Biochemist: The target is a glutaredoxin-like domain from Cellulomonadaceae: MTENAARVVLYGRDGCHLCEVARDVVADVCARTDTRWVETDVDTDPALADEHGEFVPVVTVDGVRRAVYTVDPVRLEKALRRGQPGGTDDRRGVTQ

The starting binder is an antibody Fv: VH: EVQLVESGGGLVKPGGSLKLSCAASGFTFSDYYMSWVRQTPEKRLEWVAMISKDGNKQYYPDSVKGRFTISRDNAKNTLYLQMSSLRSEDTAMYYCARRDNAKGLAYWGQGTLVTVSA VL: DIQMTQSPASQSASLGESVTITCLASQTVEGGLAWYQQKPGKSPQLLIYAASILNDGVPSRFSGSGSGTKFSFKISSLQAEDFVSYYCQQTSSRRTTFGGGTKLEIK

Here is the predicted structure of the unmutated complex.
């Protein structure tokens, strides 16, 4: 099990234009901050569809929801620089 | 032409019950979450219920939970709000609205007036 | 629930002026923020969604901005038909909430 799994999750759905826009922003911000991220289709899991489906795209950072519908790249980058929950503010931007 | 037409409003005494209907047309009704929103005499807007596409999940604020029941009949393209234990503060114009994901409540009906008065 | 505090409650202005209406959230709102116009005797009409995206057919003199807990709605070059009521709504949570409204009156 890796504790360095993706810090950022983009919850999305097929055929979602706003999800495509959010993906571009997340990819860019995460590349600039050397942060790993993944995209998850909410329709693959009924619990995800129930939790996030009416709000896609949803972006979480370390399990905390930071964006709904649109992603502000400045705010996302700020959230990434705060580090892990309960940890130091320091982020190592060397991973992708 | 998305159309939402509410009906069933009227005058009712405190403690009474009333059932509102909203007839939907111009879109595939079962593809959308639906909501009820009310506007008080002071012009404040308050969300009062939301229902999932298939009708299996319903959501309410604490102010009406246990007293109001949202339901839908997708075969009849109709949304319902059953109100019970009505109070004077439930007096409002009740709107039916379609939820359009990111757009929120993009389409509203004309409303139906509920007056709760002794 | 997220409380939305909308200010001002009323505003006087003249044709051609610009006005700004503010909504403050009791906690962070992640991006789902809508603005509505309501003409007398009519239901609310969506103007802006996702904080800053104009709904189809809405004139460009309307704009929205903000993130976190502070959101702004601006009308530039006020027209006669703009002197009506406006509401914000946070749509970032299932338990959606509205601001108290702003009535815009012609001076």
């Amino acid at each position: 099990m890796t504790e360095n799994a993706a810090r950022v999750v983009l919850y999305g759905r097929d055929g979602c234009h706003l999800c495509e826009v959010a993906r571009d922003v997340v990819a860019d911000v995460c590349a600039r901050t050397d942060t790993r991220w993944v995209e998850t289709d909410v329709d693959t899991d009924p619990a995800l569809a129930d939790e996030h489906g009416e709000f896609v795209p949803v972006v979480t950072v370390d399990g905390v929801r930071r964006a709904v519908y649109t992603v502000d790249p400045v705010r996302l980058e700020k959230a990434l620089r705060r580090g892990q929950p309960g940890g130091t503010d320091d982020r190592r931007g060397v991973t992708q | 032409e998305v159309q939402l037409v509410e009906s069933g409003g009227g005058l009712v005494k405190p403690g009474g019950s009333l059932k509102l209907s909203c007839a939907a047309s111009g879109f595939t009704f079962s593809d959308y979450y639906m909501s009820w929103v009310r506007q008080t005499p002071e012009k404040r807007l308050e969300w009062v219920a939301m229902i999932s596409k298939d009708g299996n999940k319903q959501y309410y604020p604490d102010s009406v939970k246990g007293r109001f029941t949202i339901s839908r009949d997708n075969a009849k393209n109709t949304l319902y709000l059953q109100m019970s234990s009505l109070r004077s503060e439930d007096t409002a114009m009740y709107y039916c609205a379609r939820r359009d994901n990111a757009k929120g409540l993009a389409y509203w009906g004309q409303g139906t007036l509920v007056t709760v008065s002794a | 629930d997220i409380q939305m505090t909308q200010s001002p409650a009323s505003q006087s202005a003249s044709l051609g002026e610009s006005v700004t209406i503010t909504c403050l959230a009791s906690q962070t709102v992640e991006g789902g923020l809508a603005w509505y116009q309501q003409k007398p005797g009519k239901s609310p009409q969506l103007l802006i969604y996702a904080a800053s995206i104009l709904n189809d057919g809405v004139p460009s003199r309307f704009s929205g901005s903000g993130s976190g807990t502070k959101f702004s709605f601006k009308i530039s070059s006020l027209q006669a038909e703009d002197f009506v009521s406006y509401y914000c709504q946070q749509t970032s949570s299932r338990r959606t909430t509205f601001g108290g409204g702003t009535k815009l009156e012609i001076k």

How does it sit?

Structural biologist: Every structure and binding effect here is computed, not measured. H: and L: mark the heavy and light chains, each numbered sequentially; target residues have no prefix.

H:Tyr33 rests against Glu54, and H:Lys57 forms a salt bridge with Asp50. In CDR-H3, H:Arg99, H:Asn101 and H:Ala102 gather around the loop residue Tyr69. L:Glu30 lies along the strand from Arg65 to Val68, while L:Arg94 reaches Asp50, Glu54 and Phe55.

Biochemist: What does the first trial, H:Arg99→Gly, do?

Structural biologist: The arginine hydrogen-bonds to Tyr69. Predicted affinity falls sharply. Glycine makes no steady contact, and L:Glu30 loses its packing against Arg65, suggesting that the long side chain helps seat the binder.

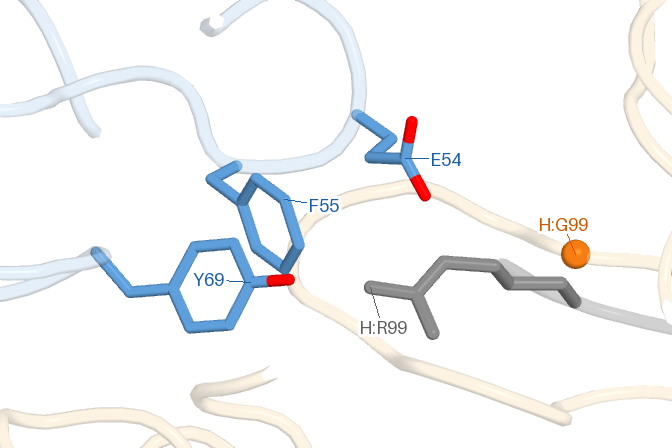
H:Arg99→Gly, with the old side chain gray, the new residue orange, and target Glu54, Phe55 and Tyr69 blue. Each close-up shows one of several predicted models, with close polar atoms joined by dashes; the text follows the consensus of the predictions, so the two can differ.

Biochemist: And L:Arg94→Leu, in CDR-L3?

Structural biologist: The arginine pairs with Glu54, hydrogen-bonds to the Asp50 backbone and leans on Phe55. Predicted affinity increases, making this the running best. Leucine keeps only the Phe55 contact, while H:Lys53 gains a salt bridge to Glu54. A nonpolar side chain probably suits the phenyl ring, with lysine taking over the charge pairing.

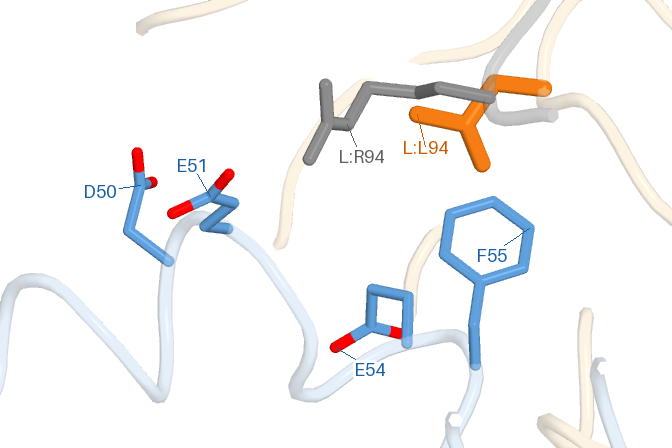
L:Arg94→Leu beside Asp50, Glu54 and Phe55.

Biochemist: With that carried forward, what about H:Tyr33→Phe, in CDR-H1?

Structural biologist: The tyrosine lies against Glu54. The substitution is predicted to be neutral and is not kept. Phenylalanine makes the same contact, so the hydroxyl seems dispensable.

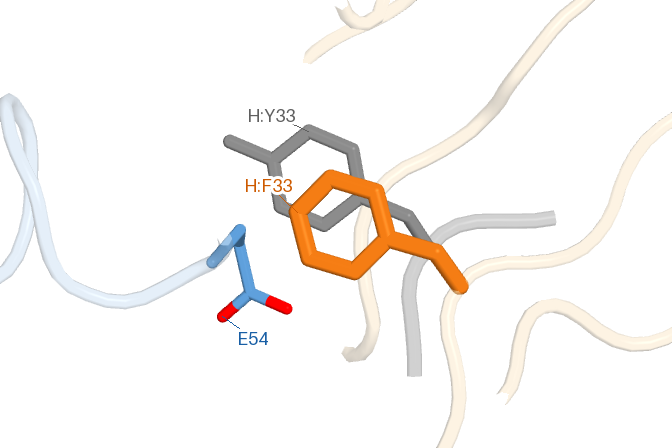
H:Tyr33→Phe beside Glu54.

Biochemist: What about L:Ala50→Asp, in CDR-L2?

Structural biologist: The alanine just grazes Tyr69 and Thr70. Aspartate is predicted to destabilize the complex greatly. No reliable pose emerges, so the cost of burying a charge is only a possible explanation.

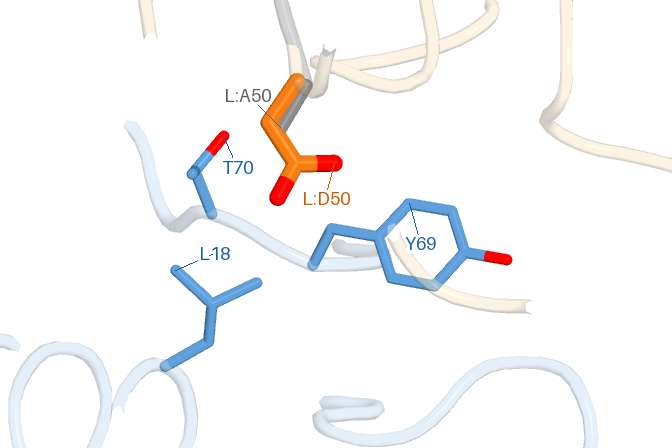
L:Ala50→Asp laid onto the earlier design's pose, near Leu18, Tyr69 and Thr70.

Biochemist: How does H:Tyr33→Ile fare?

Structural biologist: It replaces the ring that meets Glu54. Predicted affinity is essentially unchanged, so tyrosine stays. Isoleucine also packs against Glu54, while hydrogen bonds rearrange elsewhere. Aromaticity appears unnecessary here.

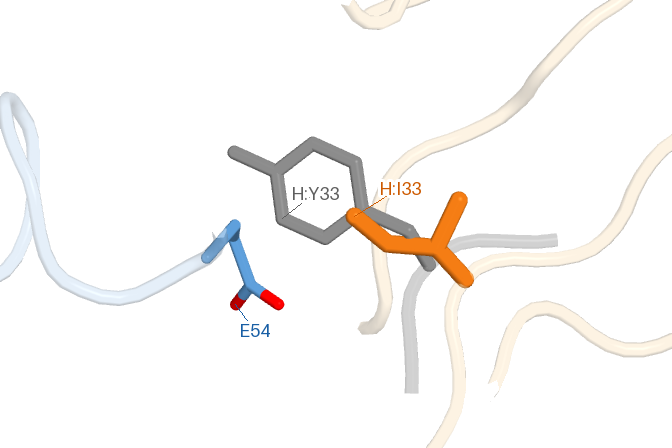
H:Tyr33→Ile beside Glu54.

Biochemist: And L:Ala50→Thr?

Structural biologist: Alanine's contact with Tyr69 and Thr70 is faint. Predicted affinity decreases. Threonine packs against both, so more contact need not help; its branched side chain may crowd the loop.

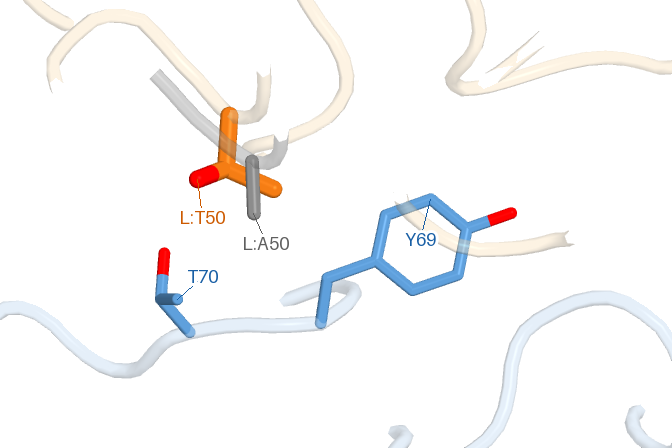
L:Ala50→Thr beside Tyr69 and Thr70.

Biochemist: What happens with L:Gly32→Glu, in CDR-L1?

Structural biologist: The glycine brushes Val68 and Tyr69. The substitution is computed to be strongly unfavorable. The binder cannot be placed with confidence; perhaps there is no room for a side chain.

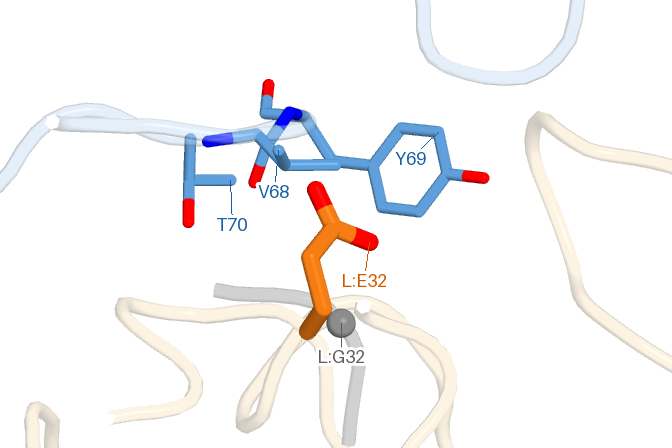
L:Gly32→Glu laid onto the earlier design's pose, near Val68, Tyr69 and Thr70.

Biochemist: And H:Tyr33→Ser?

Structural biologist: Tyrosine offers Glu54 a broad surface. Predicted affinity falls. Serine hydrogen-bonds to Glu54, and H:Met50 and L:Leu94 now touch that glutamate, but the H:Lys53 salt bridge disappears. Bulk here may hold Glu54 in position for the lysine.

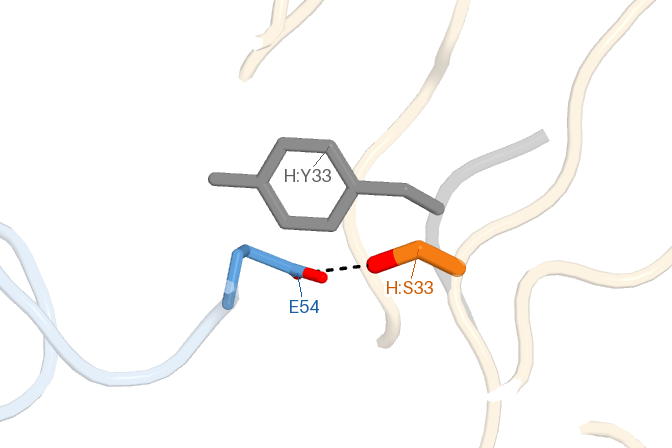
H:Tyr33→Ser beside Glu54.

Biochemist: What does L:Ala50→Val do?

Structural biologist: The alanine sits at the edge of Tyr69 and Thr70. Valine is predicted to be strongly deleterious. It presses on Tyr69, while hydrogen bonds vanish between the L:Glu30 and Val68 backbones and between framework L:Ser67 and Asp72. Extra bulk probably displaces the light chain.

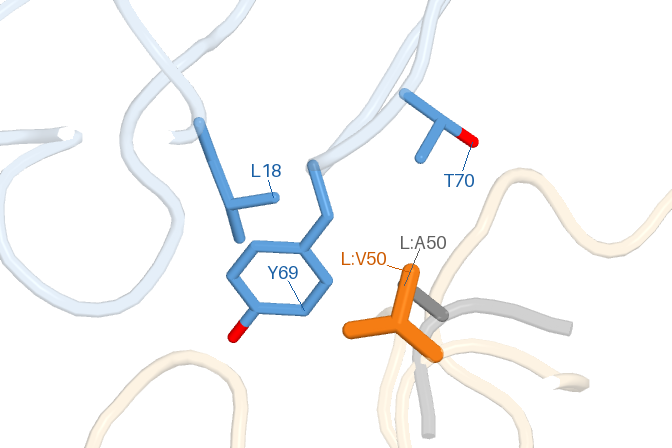
L:Ala50→Val near Leu18, Tyr69 and Thr70.

Biochemist: How about L:Leu94→Tyr?

Structural biologist: The leucine rests on Phe55. Predicted affinity holds about level, and leucine stays. Tyrosine touches both Glu54 and Phe55, and the backbone bond to Val68 shifts from L:Glu30 to L:Gly31. Either side chain seems to cover Phe55 adequately.

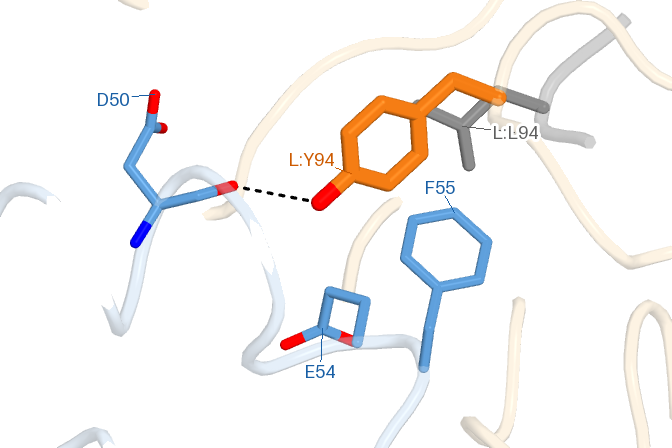
L:Leu94→Tyr near Asp50, Glu54 and Phe55.

Biochemist: And L:Gly32→Val?

Structural biologist: The glycine only skims Val68 and Tyr69. A large decrease in predicted affinity follows. There is no dependable pose to interpret, but valine is uncharged, so charge alone is unlikely to explain this position's sensitivity.

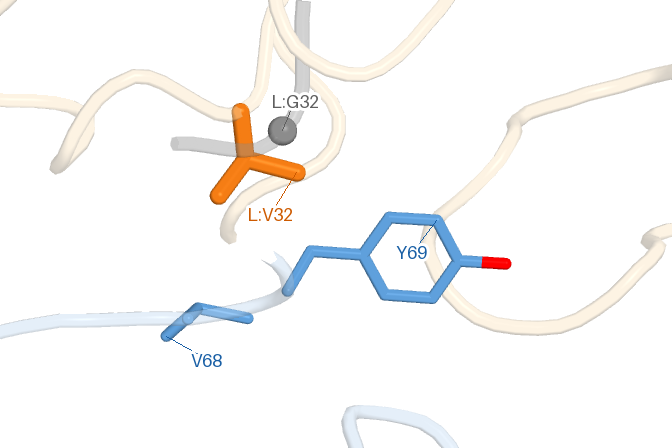
L:Gly32→Val with Val68 and Tyr69.

Biochemist: What about H:Arg99→His?

Structural biologist: In the running best, the arginine packs against Glu54, pairs with its charge, and hydrogen-bonds to its backbone and to Tyr69. Histidine is predicted to destabilize the complex severely. Its pose is uncertain; being shorter and mostly uncharged, it probably cannot maintain that network.

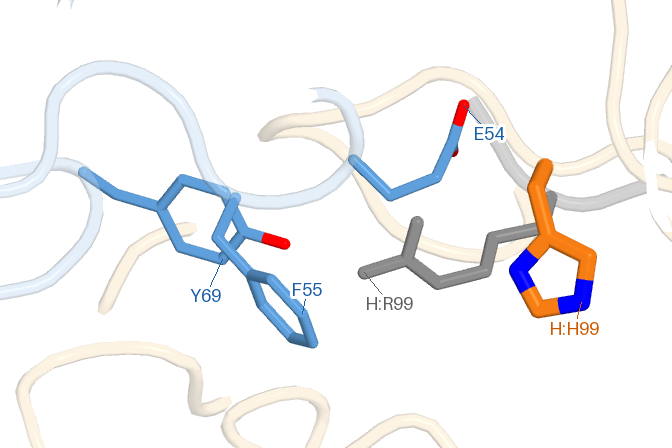
H:Arg99→His with Glu54, Phe55 and Tyr69.

Biochemist: How does L:Gly32→Leu fare?

Structural biologist: Again, glycine lies just within reach of Val68 and Tyr69. Predicted affinity falls steeply, and no trustworthy placement emerges. The position may need glycine's small size or its backbone flexibility.

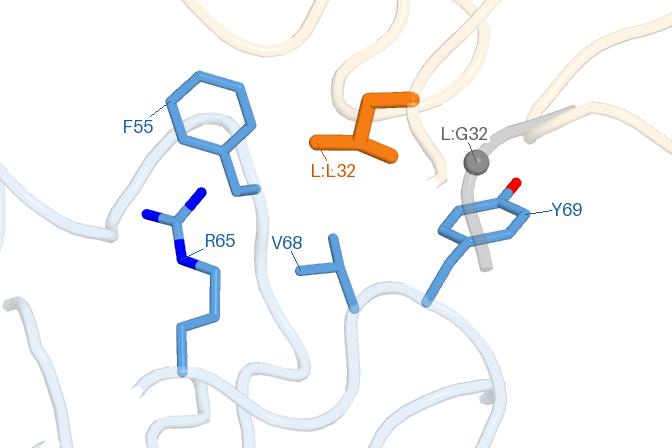
L:Gly32→Leu with Phe55, Arg65, Val68 and Tyr69.

Biochemist: And H:Arg99→Tyr?

Structural biologist: The arginine links Glu54 with Tyr69. This substitution is computed to be highly unfavorable. Tyrosine still touches Glu54 and hydrogen-bonds to Tyr69, but lacks the salt bridge and the bond to the Glu54 backbone. Hydrogen bonds rearranging elsewhere apparently cannot compensate.

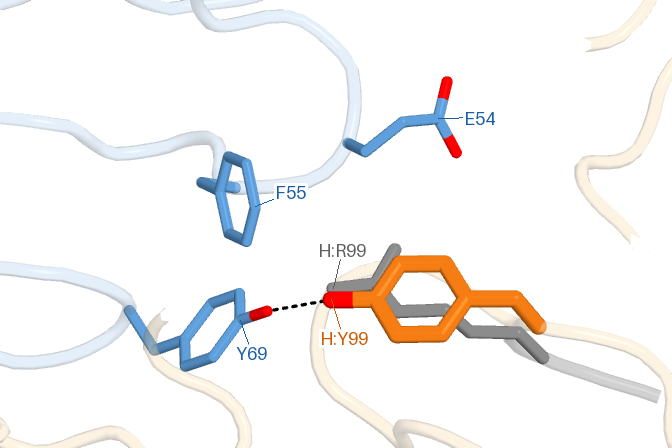
H:Arg99→Tyr near Glu54, Phe55 and Tyr69.

Biochemist: What does L:Gly31→Ser do, in CDR-L1?

Structural biologist: This glycine lightly touches Val68, Tyr69 and Thr70. Predicted affinity rises, and serine joins L:Leu94 in the running best. It hydrogen-bonds to Thr70, a plausible source of the gain, though other bonds also move. H:Asn101 gains one to the Val56 backbone, the L:Thr91 backbone replaces that of H:Asn101 as a partner for Tyr69, and L:Glu30 loses its backbone bond to Val68.

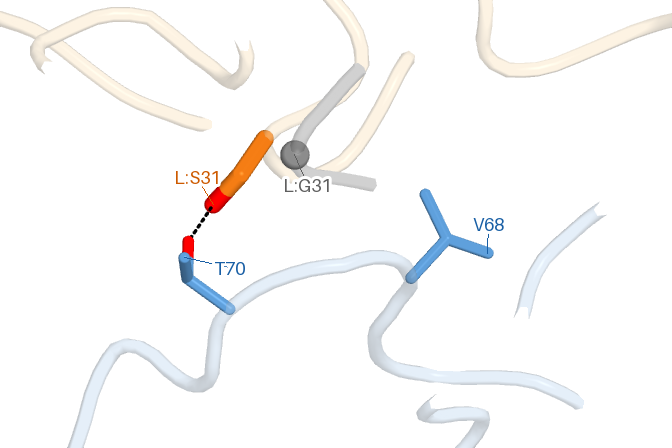
L:Gly31→Ser beside Val68 and Thr70.

Biochemist: On that background, what about H:Arg99→Phe?

Structural biologist: The arginine still bridges Glu54 and Tyr69. Predicted affinity decreases, so it stays. Phenylalanine scarcely reaches Glu54, Phe55 and Tyr69, and H:Asn101 changes partners. The ring's lack of charge and hydrogen-bond donors is the likely cause.

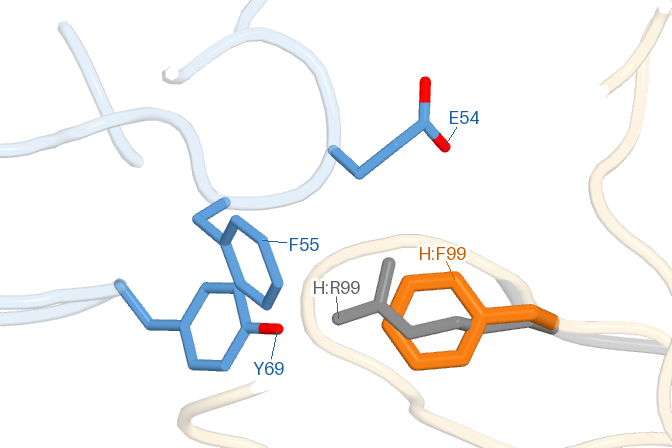
H:Arg99→Phe near Glu54, Phe55 and Tyr69.

Biochemist: Which design is best overall?

Structural biologist: The one carrying L:Arg94→Leu and L:Gly31→Ser. Its predicted affinity increases greatly over the start, and its interface is modelled with confidence. Its sequences are: VH: EVQLVESGGGLVKPGGSLKLSCAASGFTFSDYYMSWVRQTPEKRLEWVAMISKDGNKQYYPDSVKGRFTISRDNAKNTLYLQMSSLRSEDTAMYYCARRDNAKGLAYWGQGTLVTVSA VL: DIQMTQSPASQSASLGESVTITCLASQTVESGLAWYQQKPGKSPQLLIYAASILNDGVPSRFSGSGSGTKFSFKISSLQAEDFVSYYCQQTSSLRTTFGGGTKLEIK

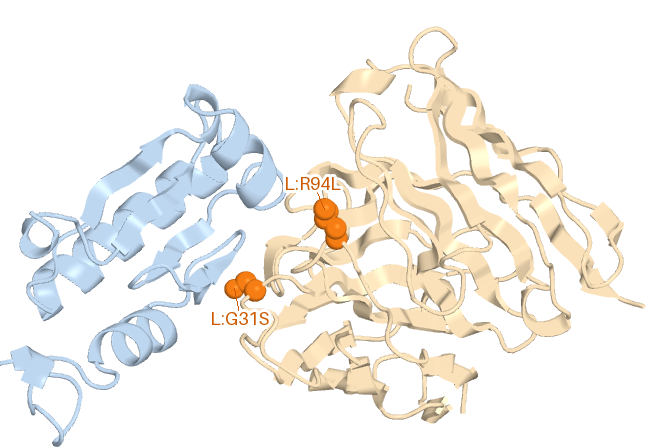
The final complex, with the target pale blue, the binder pale orange, and the L:Ser31 and L:Leu94 side chains as orange spheres.

Biochemist: So what does this target want from a binder?

Structural biologist: The predictions favor engaging both the Glu54–Phe55 loop and the Tyr69–Thr70 loop, with H:Arg99 bridging them. Around it, the best design pairs opposite charges: H:Lys53 with Glu54, H:Lys57 with Asp50, and L:Glu30 with Arg65, although those binder positions are untested.

They also favor leucine or tyrosine at L:94 against Phe55, a small hydrogen-bonding serine at L:31 for Thr70, and a bulky side chain at H:33 against Glu54, whether tyrosine, phenylalanine or isoleucine. They argue against replacing H:Arg99, shrinking H:Tyr33 to serine, or enlarging L:Gly32 or L:Ala50, where faint contact seems not to mean spare room.